Q: The target is a response regulator from Sphingomonas: MTVPIRILVVDDSMTIRAMLETVFAREPGVKVVGVASSAEEAERMIDQFRPSVVTVDIAMPGMDGLALLDRLVAEGQTHVVMLSSHTESAIESLGRGAVGFFDKRRILSDAKGLVQLIRRAARGSIARNPILS

The starting binder is a nanobody, numbered sequentially: QVQLQESGGGLVQAGGSLRLSCAASGRITDNYIMGWFRQAPGKEREFVAAVLWADGSTYNADSVKGRFTISRDNAKNTVSLQMNSLKPEDTAVYYCAANEFDIRRGKTKDYWGQGTQVTVSS

Predicted complex (target, then binder):
């Protein structure tokens, strides 16, 4: 018996959160354990649910997703996949310690790619050694 | 600013059909996804179906696959949801939604209609 990959979804858009829940609900071996609409809510839920992967929207009111990324990377408790429709943000996100980046316009059209990215992120193998980059 | 107006809800017997329609006032561009969500009493709002405005691709939740068909009329800025073989479990308020993606900033804006009640009696 295997423990599913536990995902927290962080996005201020209810439609994006619902789409992500739908995509992940059909996939064996992954489980959405919570959804959060702000960085503050996300941090409380991370403490509560201990997700192995957090998907974080870059642009959220109050505290942007890059600031949340920095804190989660510093804490080292979970792997972060960043979401944005601005694909040029991928380099910055990965450079700040995200283990993946996904274009949120493609959640439905590339659901398989998203799930594969989540599975890779749960293994934690994407982070780069700063001395080599 | 986009405003969404639903129509077509109502009461229908199990096994019946309804067609929901949603008209968007305002500019809909290729950076939009439009679709339908539903919320049954005491439950969270769930995704039903969507169409990507850029190329017209459609997507359905597994719970409605084969029974519901989303379609668009690009010229009228309208999406429709044809609901066939309705079950009592389909009873919900159905919301039209649009997602606008701001490519330069990576932001998403959500627009919602007021909702239309669909009730399926056994």
């Amino acid at each position: 018996m295997t423990v599913p990959i536990r995902i927290l979804v962080v996005d201020d858009s209810m439609t994006i959160r619902a789409m992500l829940e739908t995509v992940f609900a059909r996939e064996p071996g992954v489980k959405v354990v919570g959804v959060a609409s702000s960085a503050e809510e996300a941090e409380r839920m991370i403490d509560q649910f201990r997700p192995s992967v957090v998907t974080v929207d870059i642009a959220m009111p109050g505290m942007d997703g890059l600031a949340l990324l920095d804190r989660l990377v510093a804490e080292g408790q979970t792997h972060v996949v960043m979401l944005s429709s601005h694909t040029e943000s991928a380099i910055e996100s990965l450079g700040r310690g995200a283990v993946g980046f996904f274009d949120k316009r493609r959640i439905l059209s590339d659901a398989k790619g998203l799930v594969q990215l989540i599975r890779r992120a749960a293994r934690g193998s994407i982070a780069r050694n700063p001395i080599l980059s | 600013q986009v405003q969404l107006q639903e129509s077509g809800g109502g009461l229908v017997q199990a096994g019946g059909s309804l067609r929901l329609s949603c008209a968007a006032s305002g500019r809909i561009t290729d950076n939009y996804i439009m679709g339908w969500f539903r919320q049954a009493p005491g439950k969270e709002r769930e995704f039903v179906a969507a169409v990507l405005w850029a190329d017209g691709s459609t997507y359905n939740a597994d719970s409605v696959k084969g029974r519901f068909t989303i379609s668009r009329d690009n010229a009228k800025n309208t999406v429709s949801l044809q609901m066939n073989s309705l079950k009592p479990e389909d009873t919900a308020v159905y919301y039209c939604a649009a997602n606008e993606f701001d490519i330069r900033r990576g932001k998403t804006k959500d627009y919602w209609g007021q909702g239309t009640q669909v009730t399926v009696s056994s």

A: All structures and binding outcomes here come from prediction rather than measurement.

Q: What do N99P and D110R, in the binder's CDR3, do to binding?

A: The starting design has no reliable pose, so neither old residue has known contacts. The pair is predicted to weaken binding. The mutant cannot be placed either, leaving the cause unclear.

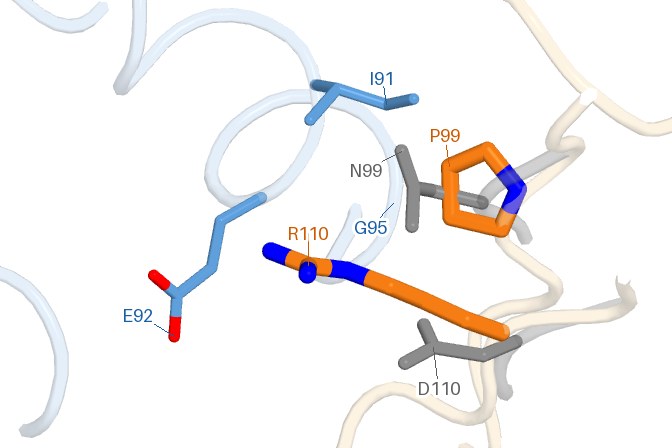
N99P and D110R near target Ile91 and Glu92, with the old binder overlaid on the new pose, old side chains gray, new ones orange and target residues blue. Here and below, any dashes link polar atoms that lie close in one sampled model; the text goes by what most predictions agree on, which may be fewer bonds.

Q: True or false: with Y59F in CDR2 and G106R in CDR3, the binder no longer binds as well as the start.

A: True, it is predicted to bind less well. Neither design docks convincingly, so contacts offer no explanation.

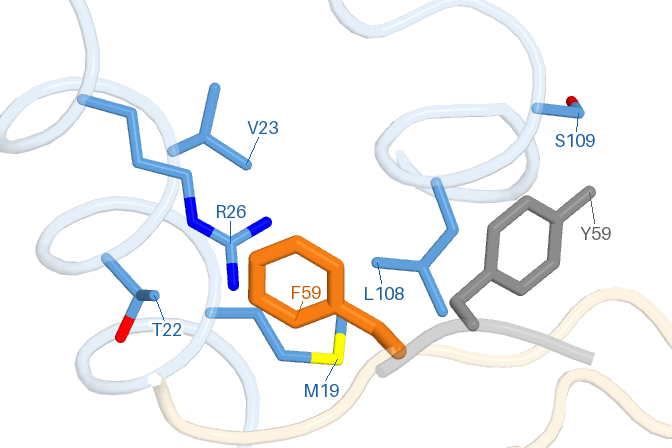
Y59F beside target Val23, Arg26 and Leu108.

Q: What happens when the binder carries A50F in CDR2 and D110F in CDR3?

A: Binding probably deteriorates. Two added aromatic rings leave the pose as uncertain as before.

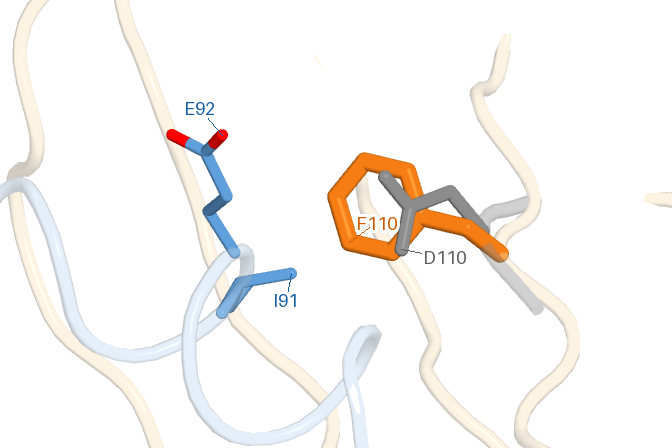
D110F near target Ile91 and Glu92, with the old binder overlaid on the new pose.

Q: Does the CDR3 mutant with R104Y and D110N retain, exceed or fall short of the starting design's binding?

A: It falls short in the prediction, again without a trustworthy pose.

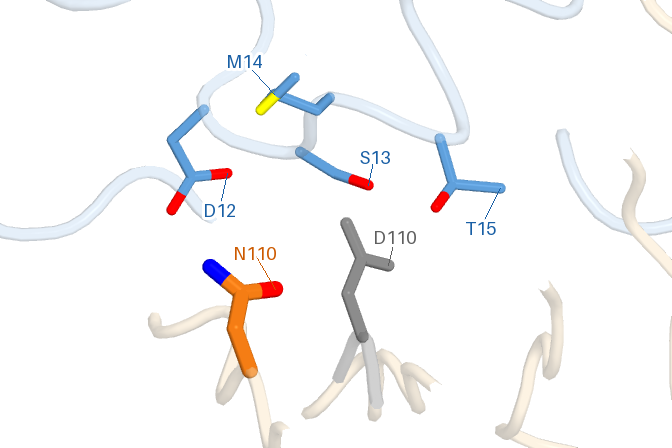
D110N beside target Ser13, Met14 and Thr15.

Q: Is the mutant with F101L and D102S, also in CDR3, expected to keep, gain or lose binding?

A: It is expected to lose some. Both side chains shrink, but what they touch is unresolved.

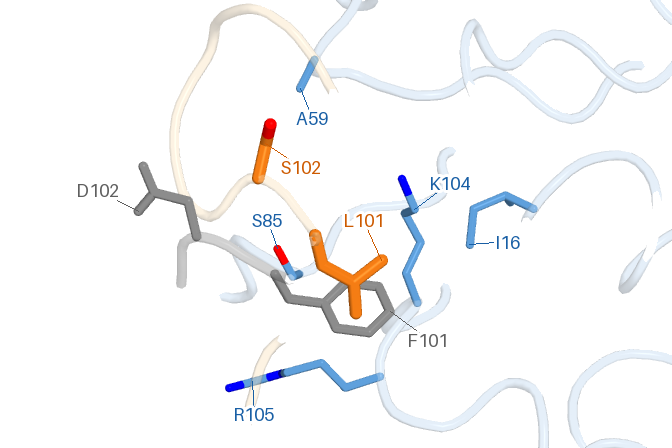
F101L and D102S near target Ile16, Ser85 and Arg105.

Q: Could N99L and F101Y, in the same loop, weaken the interaction?

A: Yes, they are predicted to. The placement is still unsettled, and the start remains the best design so far.

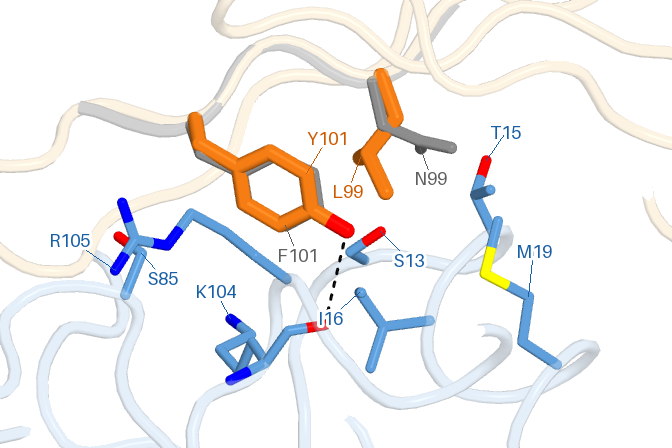
N99L and F101Y near target Thr15, Ile16 and Lys104.

Q: What do L52N in CDR2 and R104T in CDR3 do to binding?

A: They greatly strengthen predicted binding, and a credible pose appears. Binder Asn52 grazes target Arg105 and Ser109, while binder Thr104 makes a backbone hydrogen bond to target His86. Removing an arginine may ease repulsion from target Lys104 and Arg105, but neither change can be credited alone. Both carry forward.

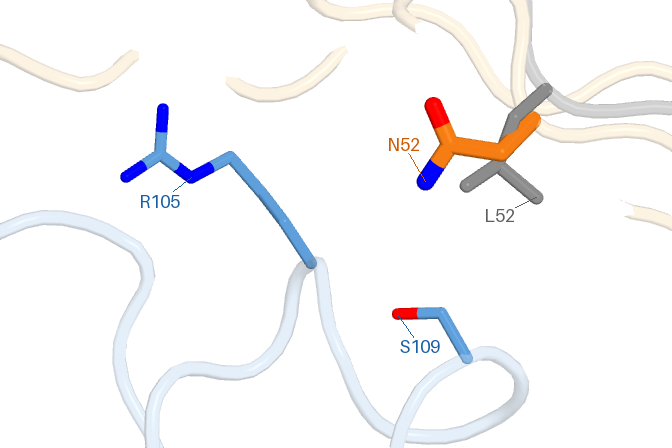
L52N beside target Arg105 and Ser109.

Q: True or false: with F101I and T104N in CDR3, binding drops below that of the best design so far.

A: Binder Phe101 rests against target Ile16, Ser85, Lys104 and Arg105, and binder Thr104 bonds to target His86. True, predicted binding is weaker. The isoleucine packs only against target Arg105, with a backbone bond to Ser85, and the asparagine finds no stable partner. Losing the ring's broad contact may outweigh new hydrogen bonds elsewhere.

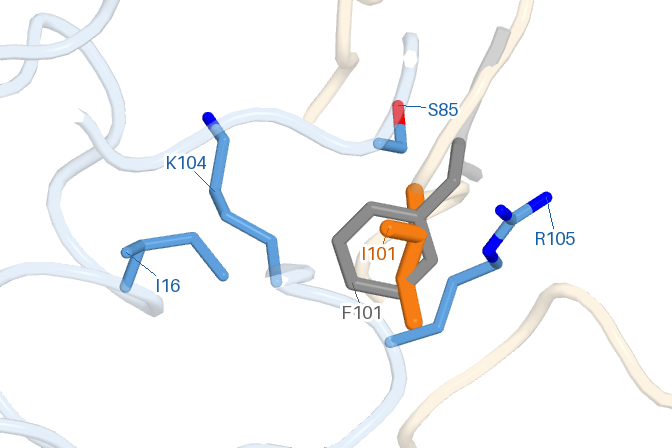
F101I among target Ile16, Ser85, Lys104 and Arg105.

Q: What happens when the binder carries I33D in CDR1?

A: Binder Ile33 only brushes target Met19, Arg105 and Leu108. Binding probably improves, and the change is kept. Binder Asp33 and Ala50 now meet target Leu108 as binder Phe47 leaves it, and binder Ser57 and Tyr59 reach target Ser109 and Ala111, respectively. CDR2 seems to settle closer. The acid may also suit nearby target Arg105, though no salt bridge appears.

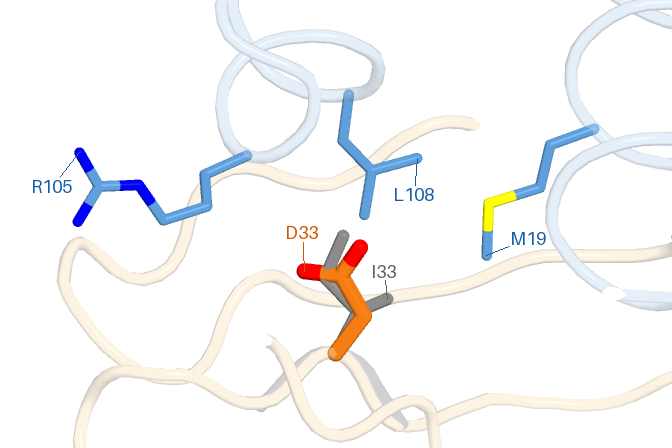
I33D beside target Met19, Arg105 and Leu108.

Q: With T29G and N31D in CDR1, does the mutant match, exceed or fall short of the best design so far?

A: Binder Thr29 has no lasting contact, while binder Asn31 hydrogen-bonds to target Arg105. The mutant exceeds it in predicted binding. The new aspartate packs against that arginine and forms a salt bridge, a plausible source of the gain, although the glycine, also without a partner, could help by reshaping the loop. Both carry forward.

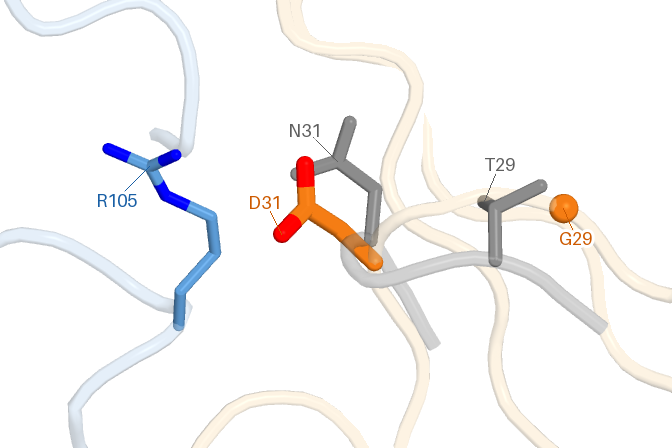
N31D and T29G with target Arg105.

Q: Should N52D in CDR2 with I103V in CDR3 keep, gain or lose binding?

A: Binder Asn52 lightly touches target Arg105 and Leu108, and binder Ile103 leans on that arginine. A large loss is expected. The valine keeps its partner, the aspartate remains marginal, and binder Phe47 leaves target Ala18. These small shifts do not explain such a drop.

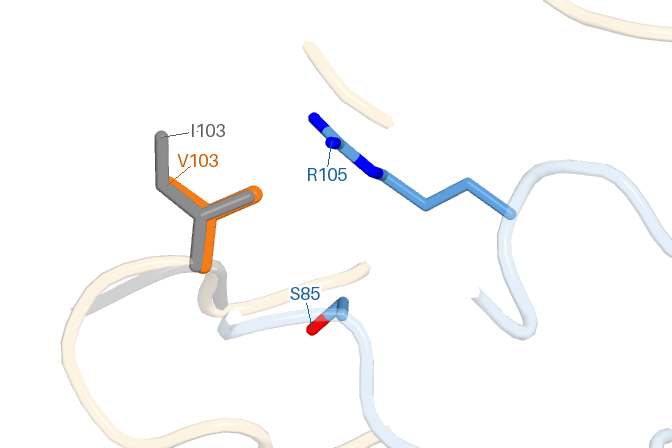
I103V beside target Ser85 and Arg105.

Q: Could Y59S in CDR2 and N99F in CDR3 weaken the interaction?

A: Binder Tyr59 lies against target Val23, Arg26, Leu108 and Ala111, hydrogen-bonding to the arginine, and binder Asn99 bonds to target Thr15. Yes, predicted binding weakens sharply, and no dependable pose remains. Serine probably cannot fill the tyrosine's space, and phenylalanine cannot replace the amide's hydrogen bonding. Either could be responsible.

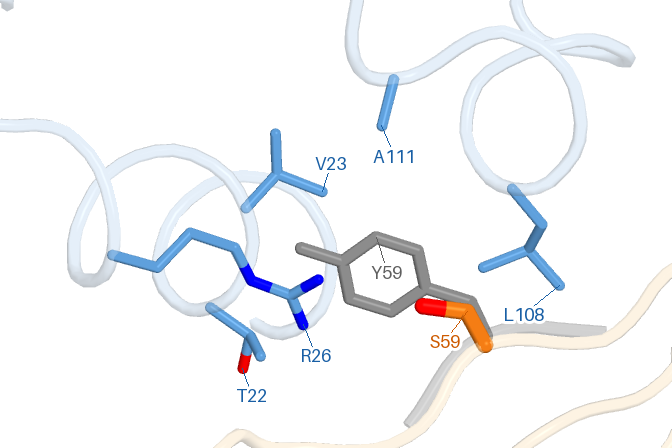
Y59S near target Val23, Arg26, Leu108 and Ala111.

Q: What does T108W in CDR3 do to binding?

A: Binder Thr108 nestles against target Ser13 and Ile16 and hydrogen-bonds to target Lys104. The change greatly weakens modelled binding. Tryptophan instead contacts target Ser85, Lys104 and Arg105, bonding to the serine, while distant contacts shift, including lost packing between binder Asp62 and target Arg26. Its bulk probably nudges the whole binder out of position.

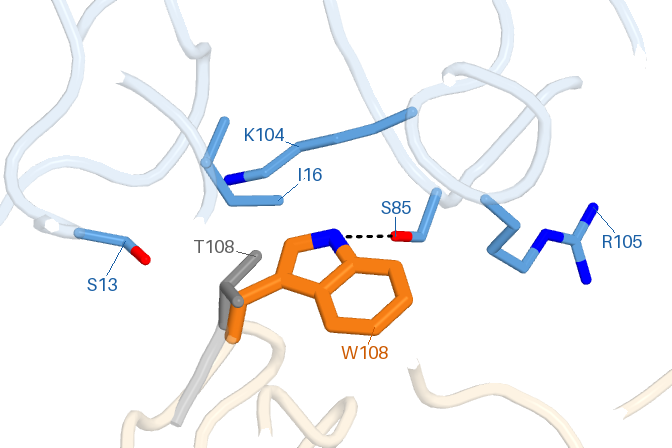
T108W among target Ser13, Ile16, Ser85 and Lys104.

Q: True or false: with T108V and D110Q in CDR3, the binder no longer matches the best design so far.

A: Alongside binder Thr108, Asp110 hydrogen-bonds to target Ser13 and Thr15 and to the backbone of target Met14 and Thr15. True, it is predicted to bind far less well. Valine, lacking a hydroxyl, loses the bond to target Lys104, and glutamine keeps its predecessor's bonds except that to target Ser13. These losses, or the missing negative charge, may explain it.

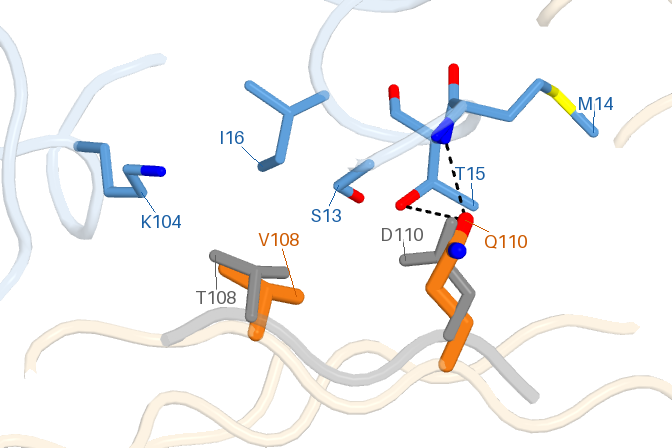
T108V and D110Q near target Ser13, Thr15 and Lys104.

Q: What happens when the binder carries G106L in CDR3?

A: Binder Gly106 skims target Asp57, Ala59, Ser84, Ser85, His86 and Lys104. Binding probably deteriorates severely. Leucine packs against target His86, but binder Asp102 loses its backbone bond to target Ser85, and binder Ile103 leaves target Arg105. The loop may need glycine's small size or flexibility to fit here.

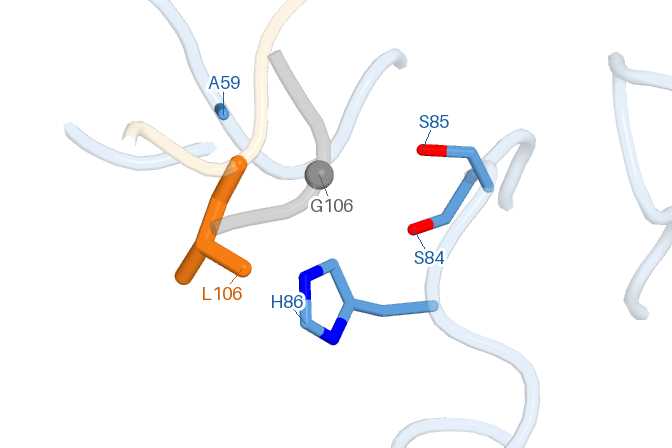
G106L beside target Ala59, Ser85 and His86.

Q: Does D110G alone retain, exceed or fall short of the binding of the best design so far?

A: Binder Asp110 grips target Ser13 through Thr15, where a helix begins. The mutant is predicted to fall far short. Glycine holds nothing steadily, and packing by binder Phe47 on target Ala18 and binder Asn99 on target Thr15 disappears. The aspartate probably caps the helix, whose exposed backbone amides suit a negative side chain.

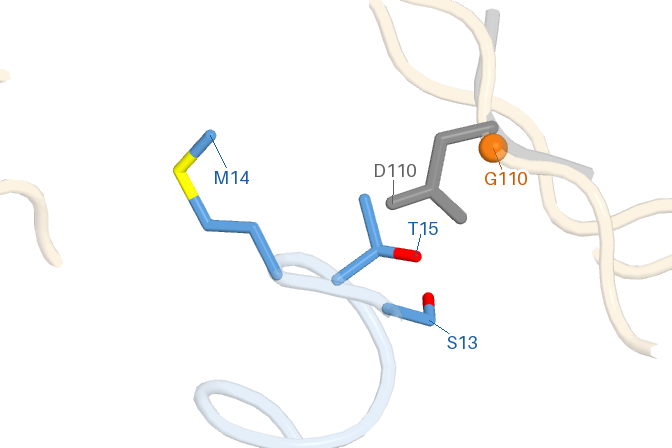
D110G beside target Ser13, Met14 and Thr15.

Q: Is the mutant with N52L in CDR2 and D110W in CDR3 expected to keep, gain or lose binding?

A: Binder Asn52 just reaches target Arg105 and Leu108, while binder Asp110 holds that helix end. A heavy loss is expected, and the pose becomes uncertain. Tryptophan probably cannot serve as a cap, though restoring the original leucine may also hurt.

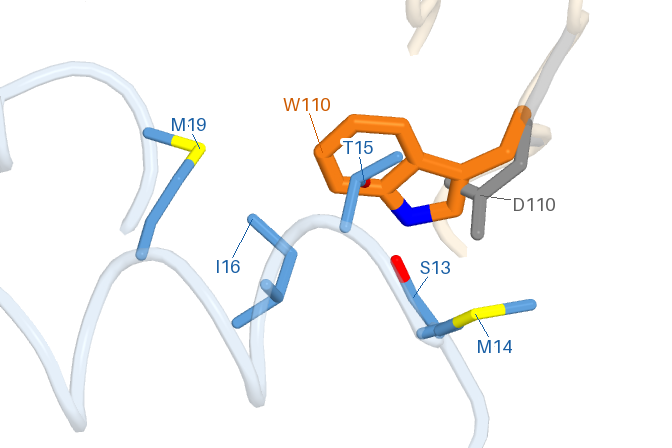
D110W near target Ser13, Met14 and Thr15, with the mutant overlaid on the earlier pose.

Q: Could D33F in CDR1 and S57N in CDR2 weaken the interaction?

A: Binder Asp33 touches target Leu108, and binder Ser57 touches target Ser109. Yes, predicted binding is much weaker. Phenylalanine still meets the leucine, but asparagine has no stable contact. Binder Tyr59 trades target Val23 for Ser109, and binder Asp31 stops packing against target Arg105. Added bulk or lost charge may unsettle this patch.

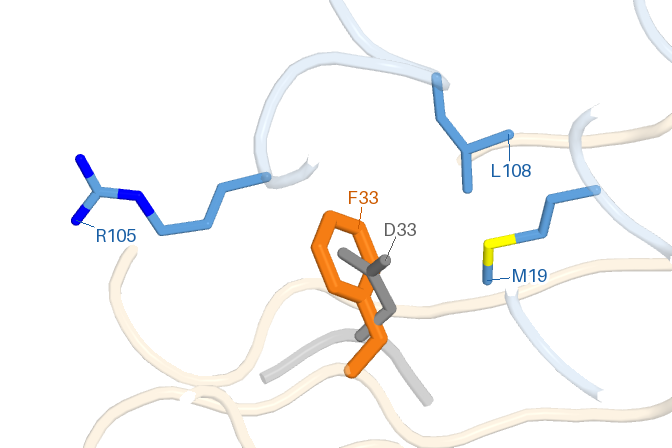
D33F beside target Met19, Arg105 and Leu108.

Q: Which design is best overall?

A: The one carrying T29G, N31D, I33D, L52N and R104T, predicted to bind far better than the start: QVQLQESGGGLVQAGGSLRLSCAASGRIGDDYDMGWFRQAPGKEREFVAAVNWADGSTYNADSVKGRFTISRDNAKNTVSLQMNSLKPEDTAVYYCAANEFDITRGKTKDYWGQGTQVTVSS

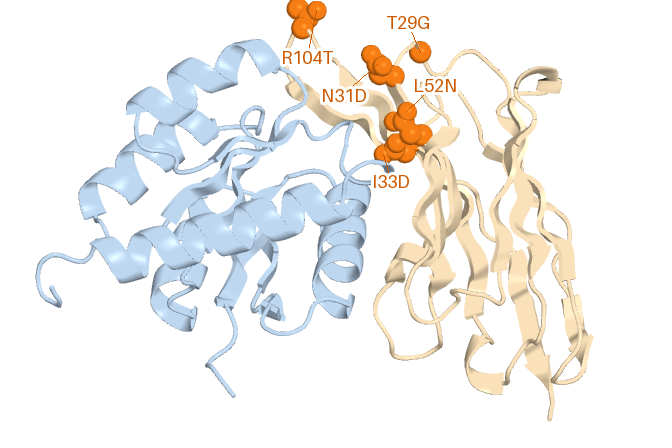
The final complex, with the target pale blue, the binder pale orange and side chains that differ from the start as orange spheres.

Q: What does this target want from a binder?

A: At the helix start around target Thr15, the predictions favor hydrogen-bonding side chains, especially binder Asp110, with Asn99 and a compact Thr108 alongside. They favor aromatic packing from binder Phe101 between target Ile16 and Arg105, and from binder Tyr59 between target Val23 and Leu108, although the evidence for both comes from paired changes. The binder's framework adds Phe37, Phe47 and Trp112 along the helix.

Near target Arg105, the predictions favor binder Asp31 and Asp33, yet a further acid at binder position 52, paired with I103V, fares poorly. Neutral, polar binder Asn52 and Thr104 are favored together. The predictions argue against bulk at binder positions 106 and 108, trimming the aromatic contacts, and replacing binder Asp110.